User: Which surface of the HPt domain-containing protein from Xanthomonadales does this nanobody cover?

Target: MMGAETDPRELEFQAQIEALRRHFIQELPARRAALVAAWAECADGGDEAPWLRLRDVAHKLSGSAPNYGLDVVGEVARGLDRLLSGRTPCRERAAADGTVTRLTAALDEAIVTT

Starting nanobody: QVQLVESGGGLVQAGGSLRLSCTASGRTDSLGVFAWFRQAPGKERDRVSAILWNGPGTWYHDSVKGRFTISRDNAKNTVYLQMNSLKPEDTAVYYCAATSLGGYSSGGEWAYWGQGTQVTVSS

This is the structural model for those sequences.
Amino acid sequence: MMGAETDPRELEFQAQIEALRRHFIQELPARRAALVAAWAECADGGDEAPWLRLRDVAHKLSGSAPNYGLDVVGEVARGLDRLLSGRTPCRERAAADGTVTRLTAALDEAIVTT
Amino acid sequence: QVQLVESGGGLVQAGGSLRLSCTASGRTDSLGVFAWFRQAPGKERDRVSAILWNGPGTWYHDSVKGRFTISRDNAKNTVYLQMNSLKPEDTAVYYCAATSLGGYSSGGEWAYWGQGTQVTVSS
Repeated sequence: MMGAETDPRELEFQAQIEALRRHFIQELPARRAALVAAWAECADGGDEAPWLRLRDVAHKLSGSAPNYGLDVVGEVARGLDRLLSGRTPCRERAAADGTVTRLTAALDEAIVTT
Repeated sequence: QVQLVESGGGLVQAGGSLRLSCTASGRTDSLGVFAWFRQAPGKERDRVSAILWNGPGTWYHDSVKGRFTISRDNAKNTVYLQMNSLKPEDTAVYYCAATSLGGYSSGGEWAYWGQGTQVTVSS
């Protein structure tokens, strides 16, 4: 048996990956709370800062979640990030609400199933 | 989409050194593991070394341990392979590969590959 999984160095490498995964999963409730808190402060015609915080949560999830096999979280987060970014970013609650709701639901699923 | 581009290959005498570079572009934020592979004529492609993109972990094949060093520069989206004390048996095409942490852990194929760079070690 010459598989990578029996190599002691590979086992240590996998242990490092598991530690990164565990840390990421443990941080998901905090990311969900940050998403919800930012969303609660977003208002049509209101301050820019909560919209930027919402976008920042989405951006970070979109980059990191697929890395850990959380593809649904990553896909929805990417959509929200794109919606809130660019030259004419969305700043209206009605237009973003569906995507924020979908992201919150995806985070809940990931937290429960892990 | 991710593209990987290797550079730094060439002809070197035994005992010499080379440094390979692999620069990633495109949607690189979902990548968690980079590796160097090599394939000599008539041989299977073998993993030489691997590195975690966002953690301290490295891995080396026994045949290169102590002679090769993998490293990264996240700001440049670049992974390096410093190859010292080169031997003729290190002659091969060297490939950079990358995948997500999930992809690596599931044992699947590596998601992205470079075109390869030739390393030739003369005796």

Expert: It covers a helical face running from target R9 to L20 and a neighbouring patch around target G63, N67 and Y68. All structures and binding changes here are computed, not measured. Numbering is sequential along each chain, with no antibody scheme.

User: Does I to Y at position 51, with L to P at position 101, impair binding?

Expert: Yes, predicted binding is severely impaired. In the parent, the best design so far, I51 grazes target F13. Binder L101 in CDR3 rests against target I17, L20, N67 and Y68, and its backbone hydrogen-bonds to N67. The mutant has no reliable bound structure. Proline lacks a backbone NH and may disrupt that pairing, though the tyrosine could also contribute.

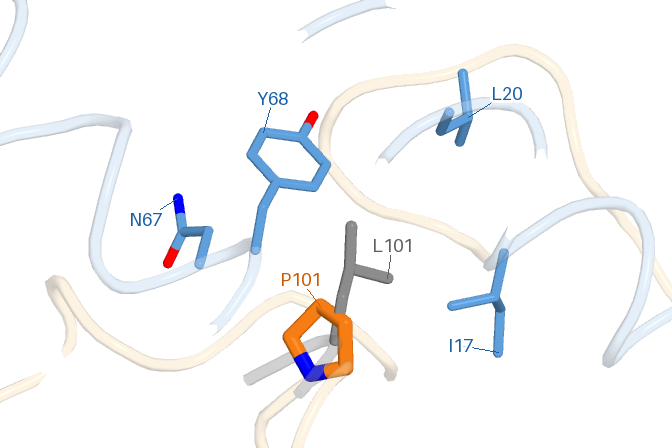
L to P at position 101 beside target I17, L20, N67 and Y68, with the old side chain gray, the new orange and target residues blue. These views use one predicted model apiece and draw its polar contacts as dashes; the description keeps to bonds found in a majority of the models.

User: Does L to V at position 31, with F to Y at position 34, reduce affinity?

Expert: No, it raises predicted affinity, and this mutant becomes the parent. In CDR1, either residue at 31 only brushes target N67, and neither ring at 34 keeps a target contact. The contacts do not explain the gain.

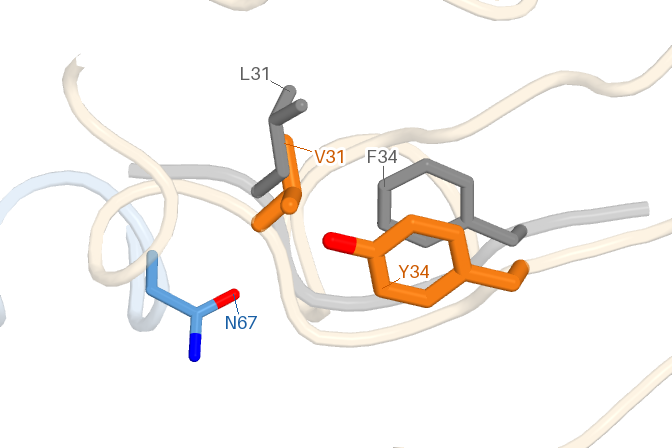
L to V at position 31 and F to Y at position 34, with target N67.

User: With V to L at position 31 and G to R at position 55, would binding suffer?

Expert: Yes, modelled binding would suffer greatly. Binder position 31 still skims target N67, while R55 in CDR2 presses on target L20, which glycine hardly reaches. A charge beside leucine, lost glycine flexibility or the reversal at 31 could be responsible.

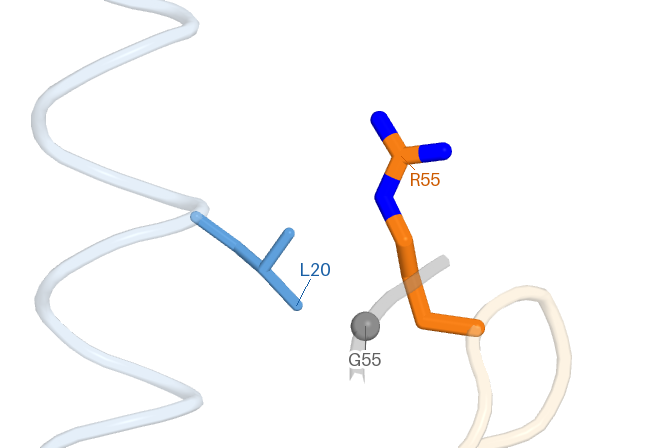
G to R at position 55, with target L20.

User: Does N to D at position 54 impair binding?

Expert: No, predicted binding is left about intact. Binder D54 sits against target L20, which asparagine only grazes. A carboxylate probably gains little from a hydrophobic neighbour. The parent stays.

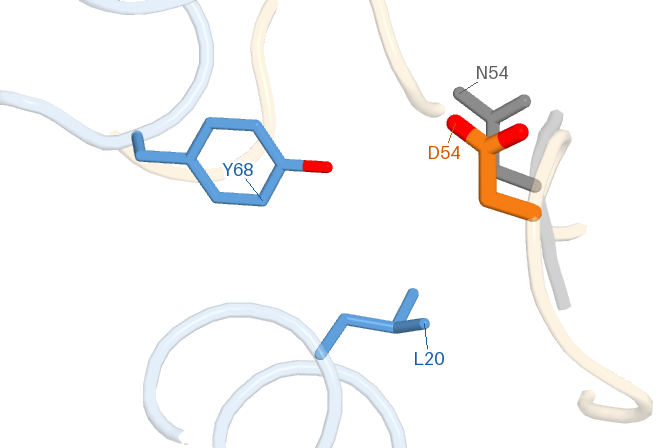
N to D at position 54, with target L20 and Y68.

User: Does R to S at position 27, with S to Q at position 100, reduce affinity?

Expert: Yes, it reduces computed affinity. Binder S27 removes a positive charge near target R78. Binder Q100 keeps serine's contact with target N67, reaches P66 and hydrogen-bonds to its backbone. Both changes look helpful, so the contacts leave the loss unexplained.

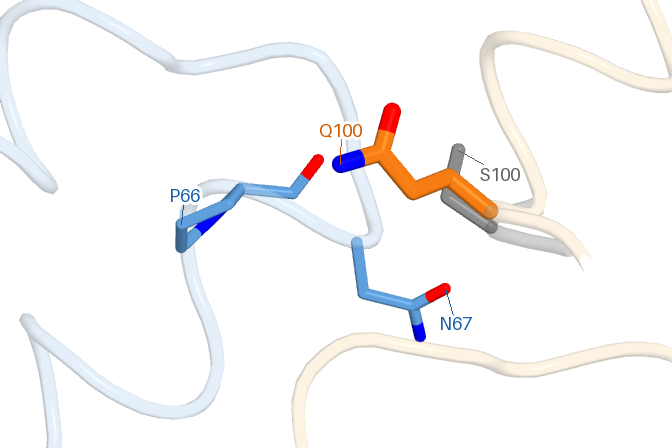
S to Q at position 100, with target P66 and N67.

User: With S to T at position 100 and L to T at position 101, would binding suffer?

Expert: Yes, it is expected to suffer. Binder T100 still touches target N67. Binder T101 keeps the backbone bonds and adds a hydrogen bond to that residue, but loses leucine's packing against target I17, L20, N67 and Y68. Lost hydrophobic cover is a likely cause, though neither substitution is isolated.

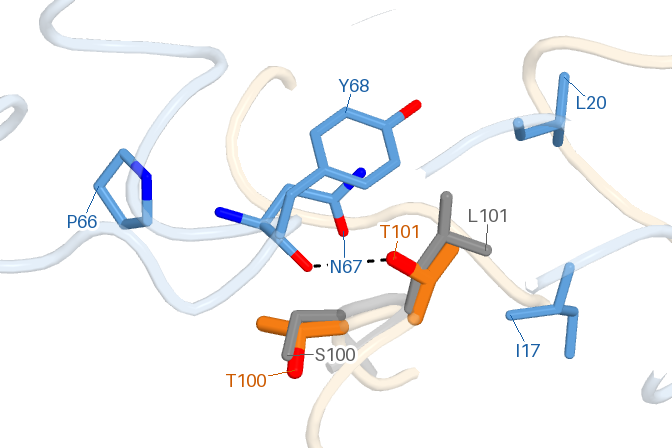
S to T at position 100 and L to T at position 101, with target I17, L20, P66, N67 and Y68.

User: Does W to Y at position 110 impair binding?

Expert: No, modelled binding is essentially unchanged. Neither ring at this CDR3 position makes lasting contact with the target. Elsewhere, binder K65 no longer lies near the like charge of target R9, without evident benefit. The parent keeps tryptophan.

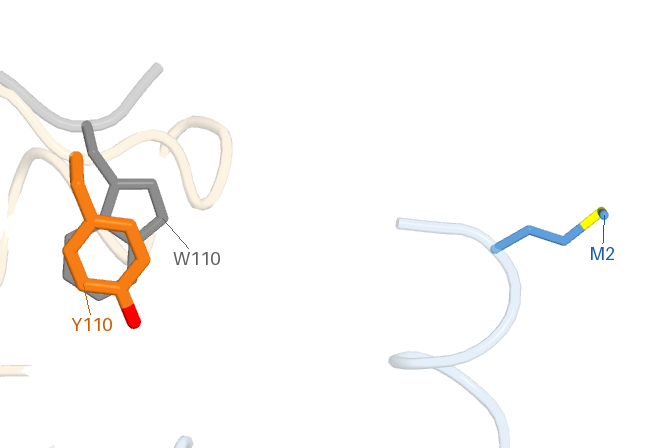
W to Y at position 110, with target M2.

User: Does G to A at position 102 reduce affinity?

Expert: No, predicted affinity rises, and alanine is carried forward. Binder A102 preserves glycine's backbone pairing with target N67 and adds packing against target Y68. Its methyl group probably fills a small space beside the ring, and may also steady CDR3.

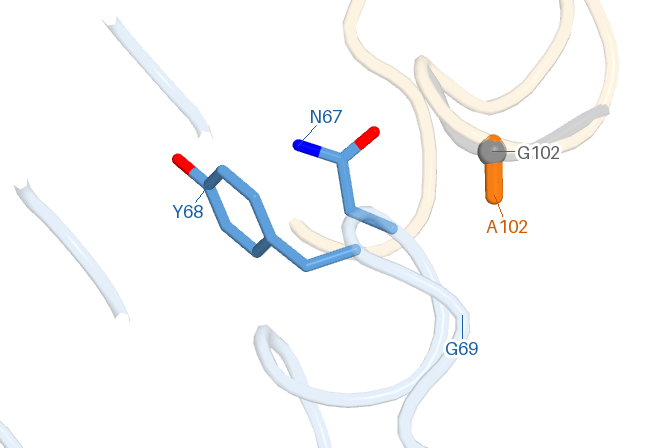
G to A at position 102, with target N67, Y68 and G69.

User: With L to Y at position 101, would binding suffer?

Expert: No, it is predicted to hold steady. Like leucine, binder Y101 covers target I17, L20, N67 and Y68 and retains the backbone bonds, suggesting room for a ring. Binder D29 and V31 gain backbone hydrogen bonds to target N67, and binder N54 meets target L20, with no clear advantage. Leucine stays.

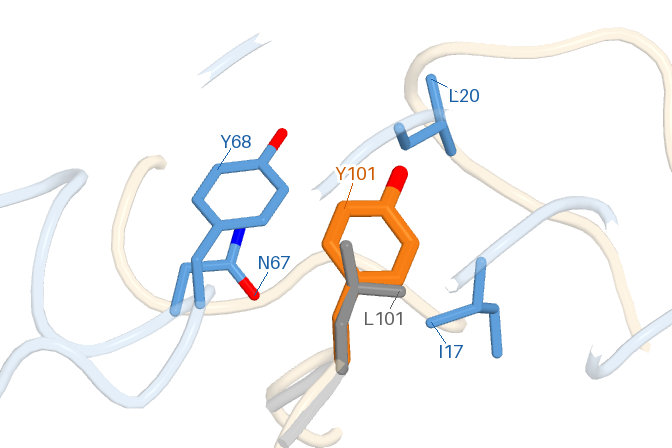
L to Y at position 101, with target I17, L20, N67 and Y68.

User: Does L to Y at position 52, with Y to E at position 104, impair binding?

Expert: Yes, predicted binding is badly impaired, and the mutant cannot be placed with confidence. The parent's L52 lies against target F13, Q16 and I17, while its Y104 covers target E10, F13, Q14 and I17 and hydrogen-bonds to E10. Glutamate plausibly sacrifices that packing and repels target E10, though added bulk at 52 may matter too.

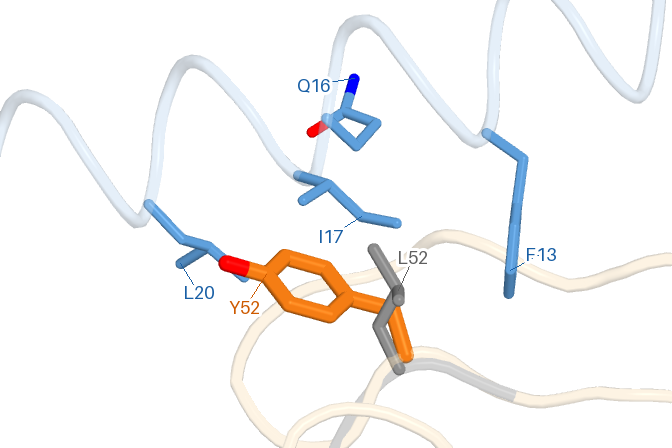
L to Y at position 52, overlaid on the parent's pose, with target F13, Q16, I17 and L20.

User: Does S to L at position 30, with S to F at position 100, reduce affinity?

Expert: Yes, computed affinity falls sharply. Binder L30 loses serine's backbone bond to target G63, and F100 only grazes target N67, where serine fits closely. Binder S106 gains contact with target E10, but binder R27, L101 and S105 lose interactions with target S62, L20 and Q14, respectively. The larger side chains may displace the loops.

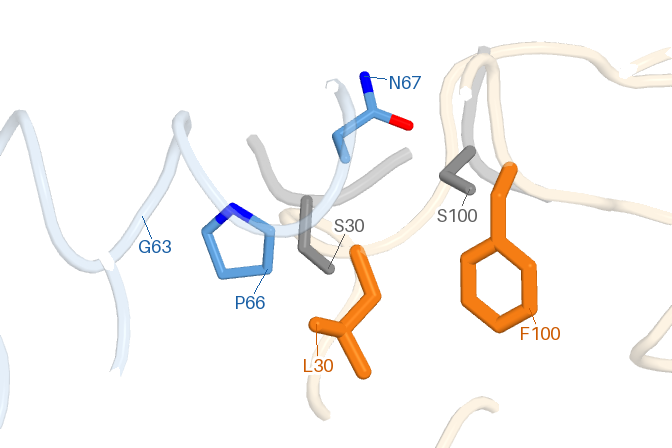
S to L at position 30 and S to F at position 100, with target G63, P66 and N67.

User: With G to F at position 57 and W to Y at position 59, would binding suffer?

Expert: Yes, predicted binding would suffer. Binder F57 lies against target E12, F13 and Q16, where glycine makes little contact. Binder Y59 touches target R9 and F13 but lacks tryptophan's hydrogen bond to target D7. Losing that bond, or glycine's flexibility, may outweigh the added packing.

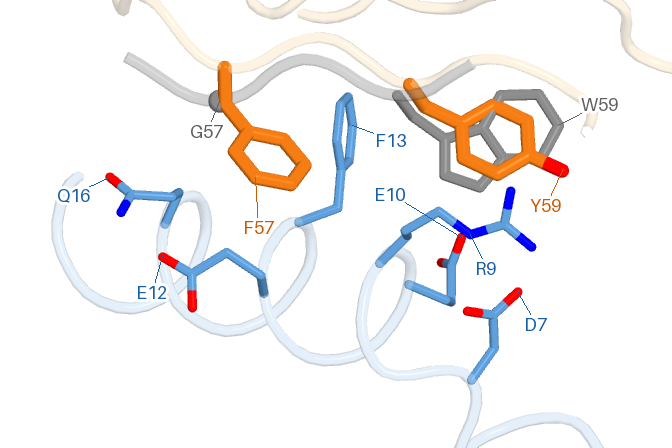
G to F at position 57 and W to Y at position 59, with target D7, R9, E12, F13 and Q16.

User: Does D to Q at position 29, with L to Y at position 52, impair binding?

Expert: Yes, modelled binding is impaired. Binder Q29 keeps contact with target G63 but loses S64. Binder Y52 retains leucine's contacts, reaches target L20 and hydrogen-bonds to the backbone of target F13. However, binder D62 loses its salt bridge to target R9, binder Y104 stops packing against target E10, and binder S105 trades its bond to target Q14 for contact with I17. The ring may shift its neighbours, though its effect is not isolated.

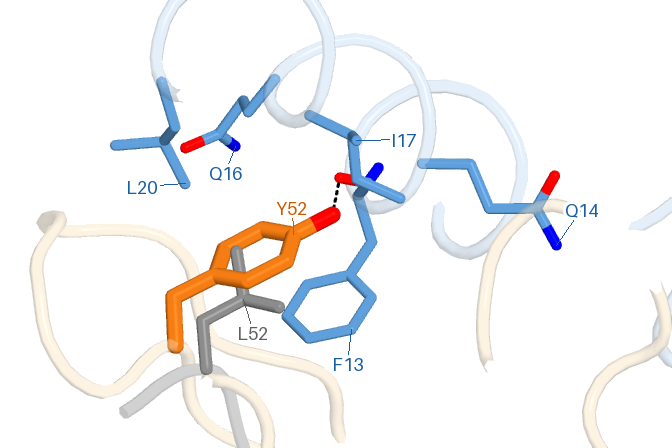
L to Y at position 52, with target F13, Q14, Q16, I17 and L20.

User: Does Y to I at position 104, with S to T at position 105, reduce affinity?

Expert: Yes, expected affinity drops. Binder I104 touches only target I17, giving up tyrosine's contacts with E10, F13 and Q14. Binder position 105 switches its hydrogen bond from target Q14 to R21, and binder S30 and W59 lose bonds to target G63 and D7. Isoleucine probably cannot replace tyrosine's reach and hydroxyl, although threonine may share the cost.

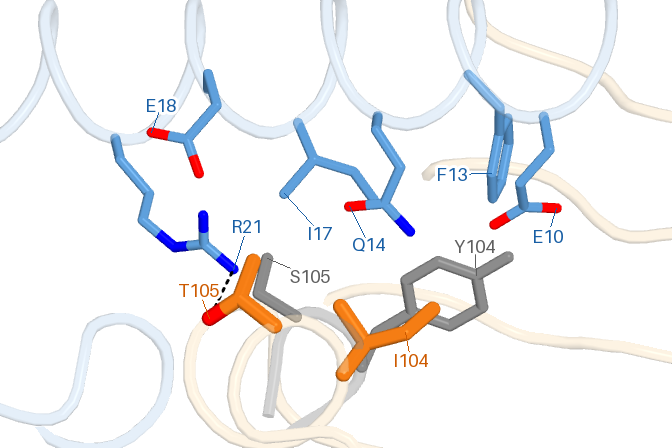
Y to I at position 104 and S to T at position 105, with target E10, F13, Q14, I17 and R21.

User: With S to G at position 30 and A to G at position 102, would binding suffer?

Expert: Yes, it is predicted to suffer. Binder G102 still pairs with target N67 but loses alanine's contact with Y68, consistent with the earlier gain from alanine alone. Binder positions 30 and 27 also lose hydrogen bonds to the backbones of target G63 and S62, which may add to the loss.

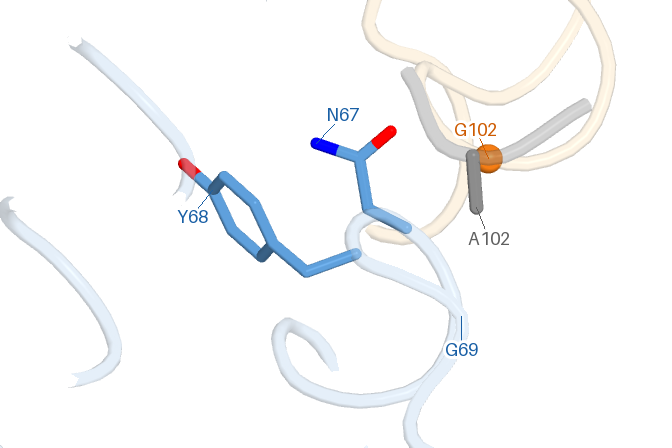
A to G at position 102, with target N67, Y68 and G69.

User: Does D to T at position 29, with L to Y at position 101, impair binding?

Expert: No, computed binding stays about level, and the parent is retained. Binder T29 loses contact with target S64 but hydrogen-bonds to G63 and N67, while binder Y101 reproduces leucine's contacts. Binder V31 and N54 again engage target N67 and L20, but binder R27 loses its bond to target S62. These exchanges appear to balance.

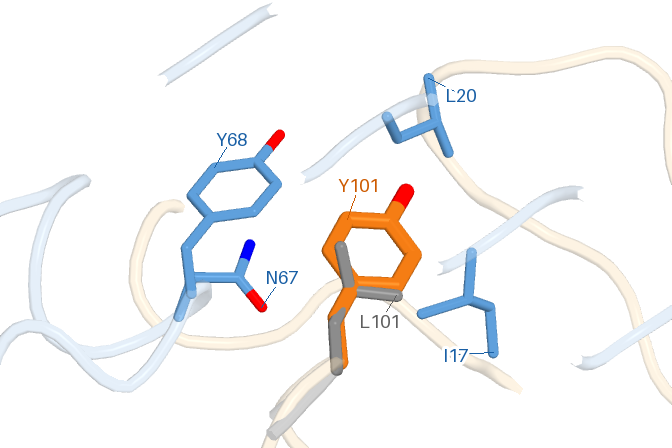
L to Y at position 101, with target I17, L20, N67 and Y68.

User: Does N to F at position 54 reduce affinity?

Expert: No, it leaves predicted affinity much as it is. Binder F54 contacts target L20 more fully than asparagine does, while binder S105 loses its bond to target Q14. As with aspartate, extra contact here seems to bring little, and asparagine stays.

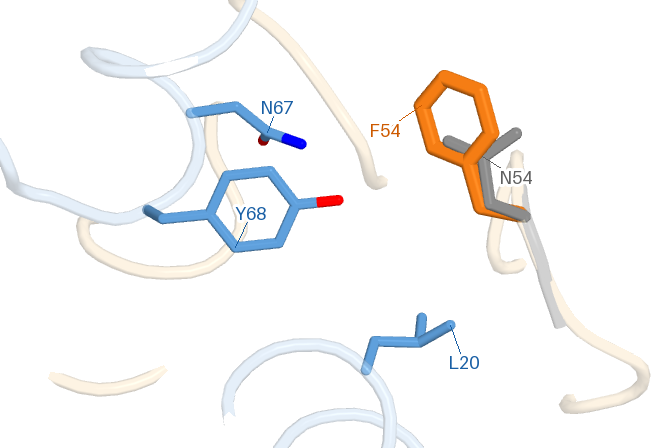
N to F at position 54, with target L20, N67 and Y68.

User: With D to G at position 29 and L to I at position 52, would binding suffer?

Expert: No, predicted binding would actually improve, making this mutant the parent. Binder G29 only skims target G63, S64 and N67, giving up aspartate's closer packing, and binder I52 keeps leucine's contacts with target F13, Q16 and I17. Binder L101 now touches target R21 and binder S105 hydrogen-bonds to it, while binder Y104 and S105 release target Q14. A subtle reseating may explain the gain, but neither substitution can be credited alone.

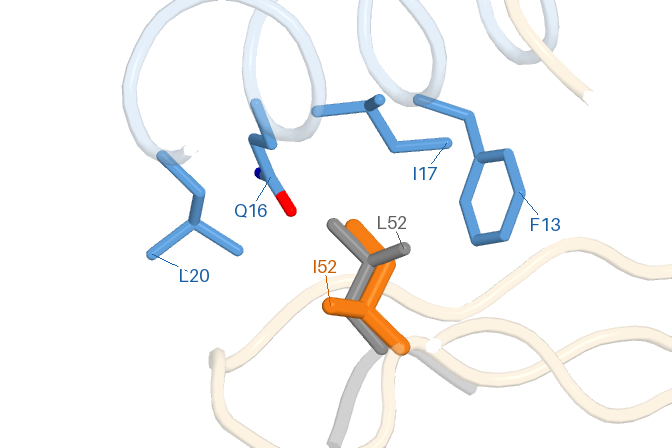
L to I at position 52, with target F13, Q16, I17 and L20.

User: Which design is best overall?

Expert: That last mutant, which is predicted to bind far better than the start. It carries D to G at position 29, L to V at position 31, F to Y at position 34, L to I at position 52 and G to A at position 102.

Its sequence is: QVQLVESGGGLVQAGGSLRLSCTASGRTGSVGVYAWFRQAPGKERDRVSAIIWNGPGTWYHDSVKGRFTISRDNAKNTVYLQMNSLKPEDTAVYYCAATSLAGYSSGGEWAYWGQGTQVTVSS

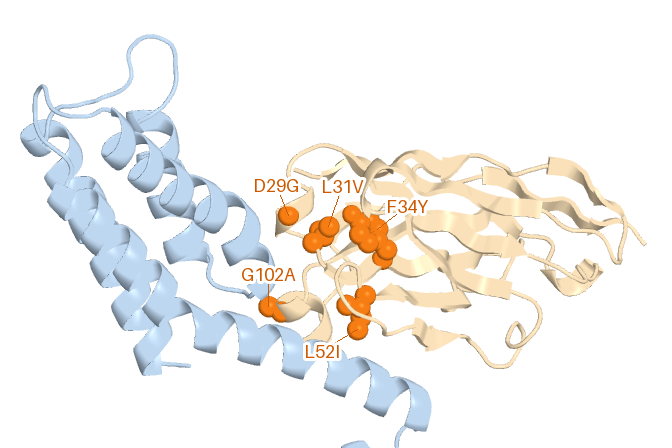
The final complex, with the target pale blue, the binder pale orange and side chains that differ from the start as orange spheres.

User: What does this target want from a binder?

Expert: The predictions favor a CDR3 whose backbone pairs with target N67 at binder positions 101 and 102. Position 101 suits leucine or tyrosine, large enough to cover target I17, L20 and Y68. Alanine at 102, against target Y68, is the only gain traced to a single substitution.

Along the helix bearing target F13, they favor an aliphatic residue at binder position 52, tryptophan at 59 and tyrosine at 104. Polar contacts border this core: binder R47 and D62 form salt bridges with target E10 and R9, and binder S105 hydrogen-bonds to target E18 and R21. Binder positions 54 and 110 tolerate the replacements tried.

The warnings come from paired substitutions and are less certain. The predictions argue against proline or threonine at binder position 101, losing the ring at 104, tyrosine at 52, and bulky replacements for the small residues at 30, 55, 57 and 100, even where these add contacts.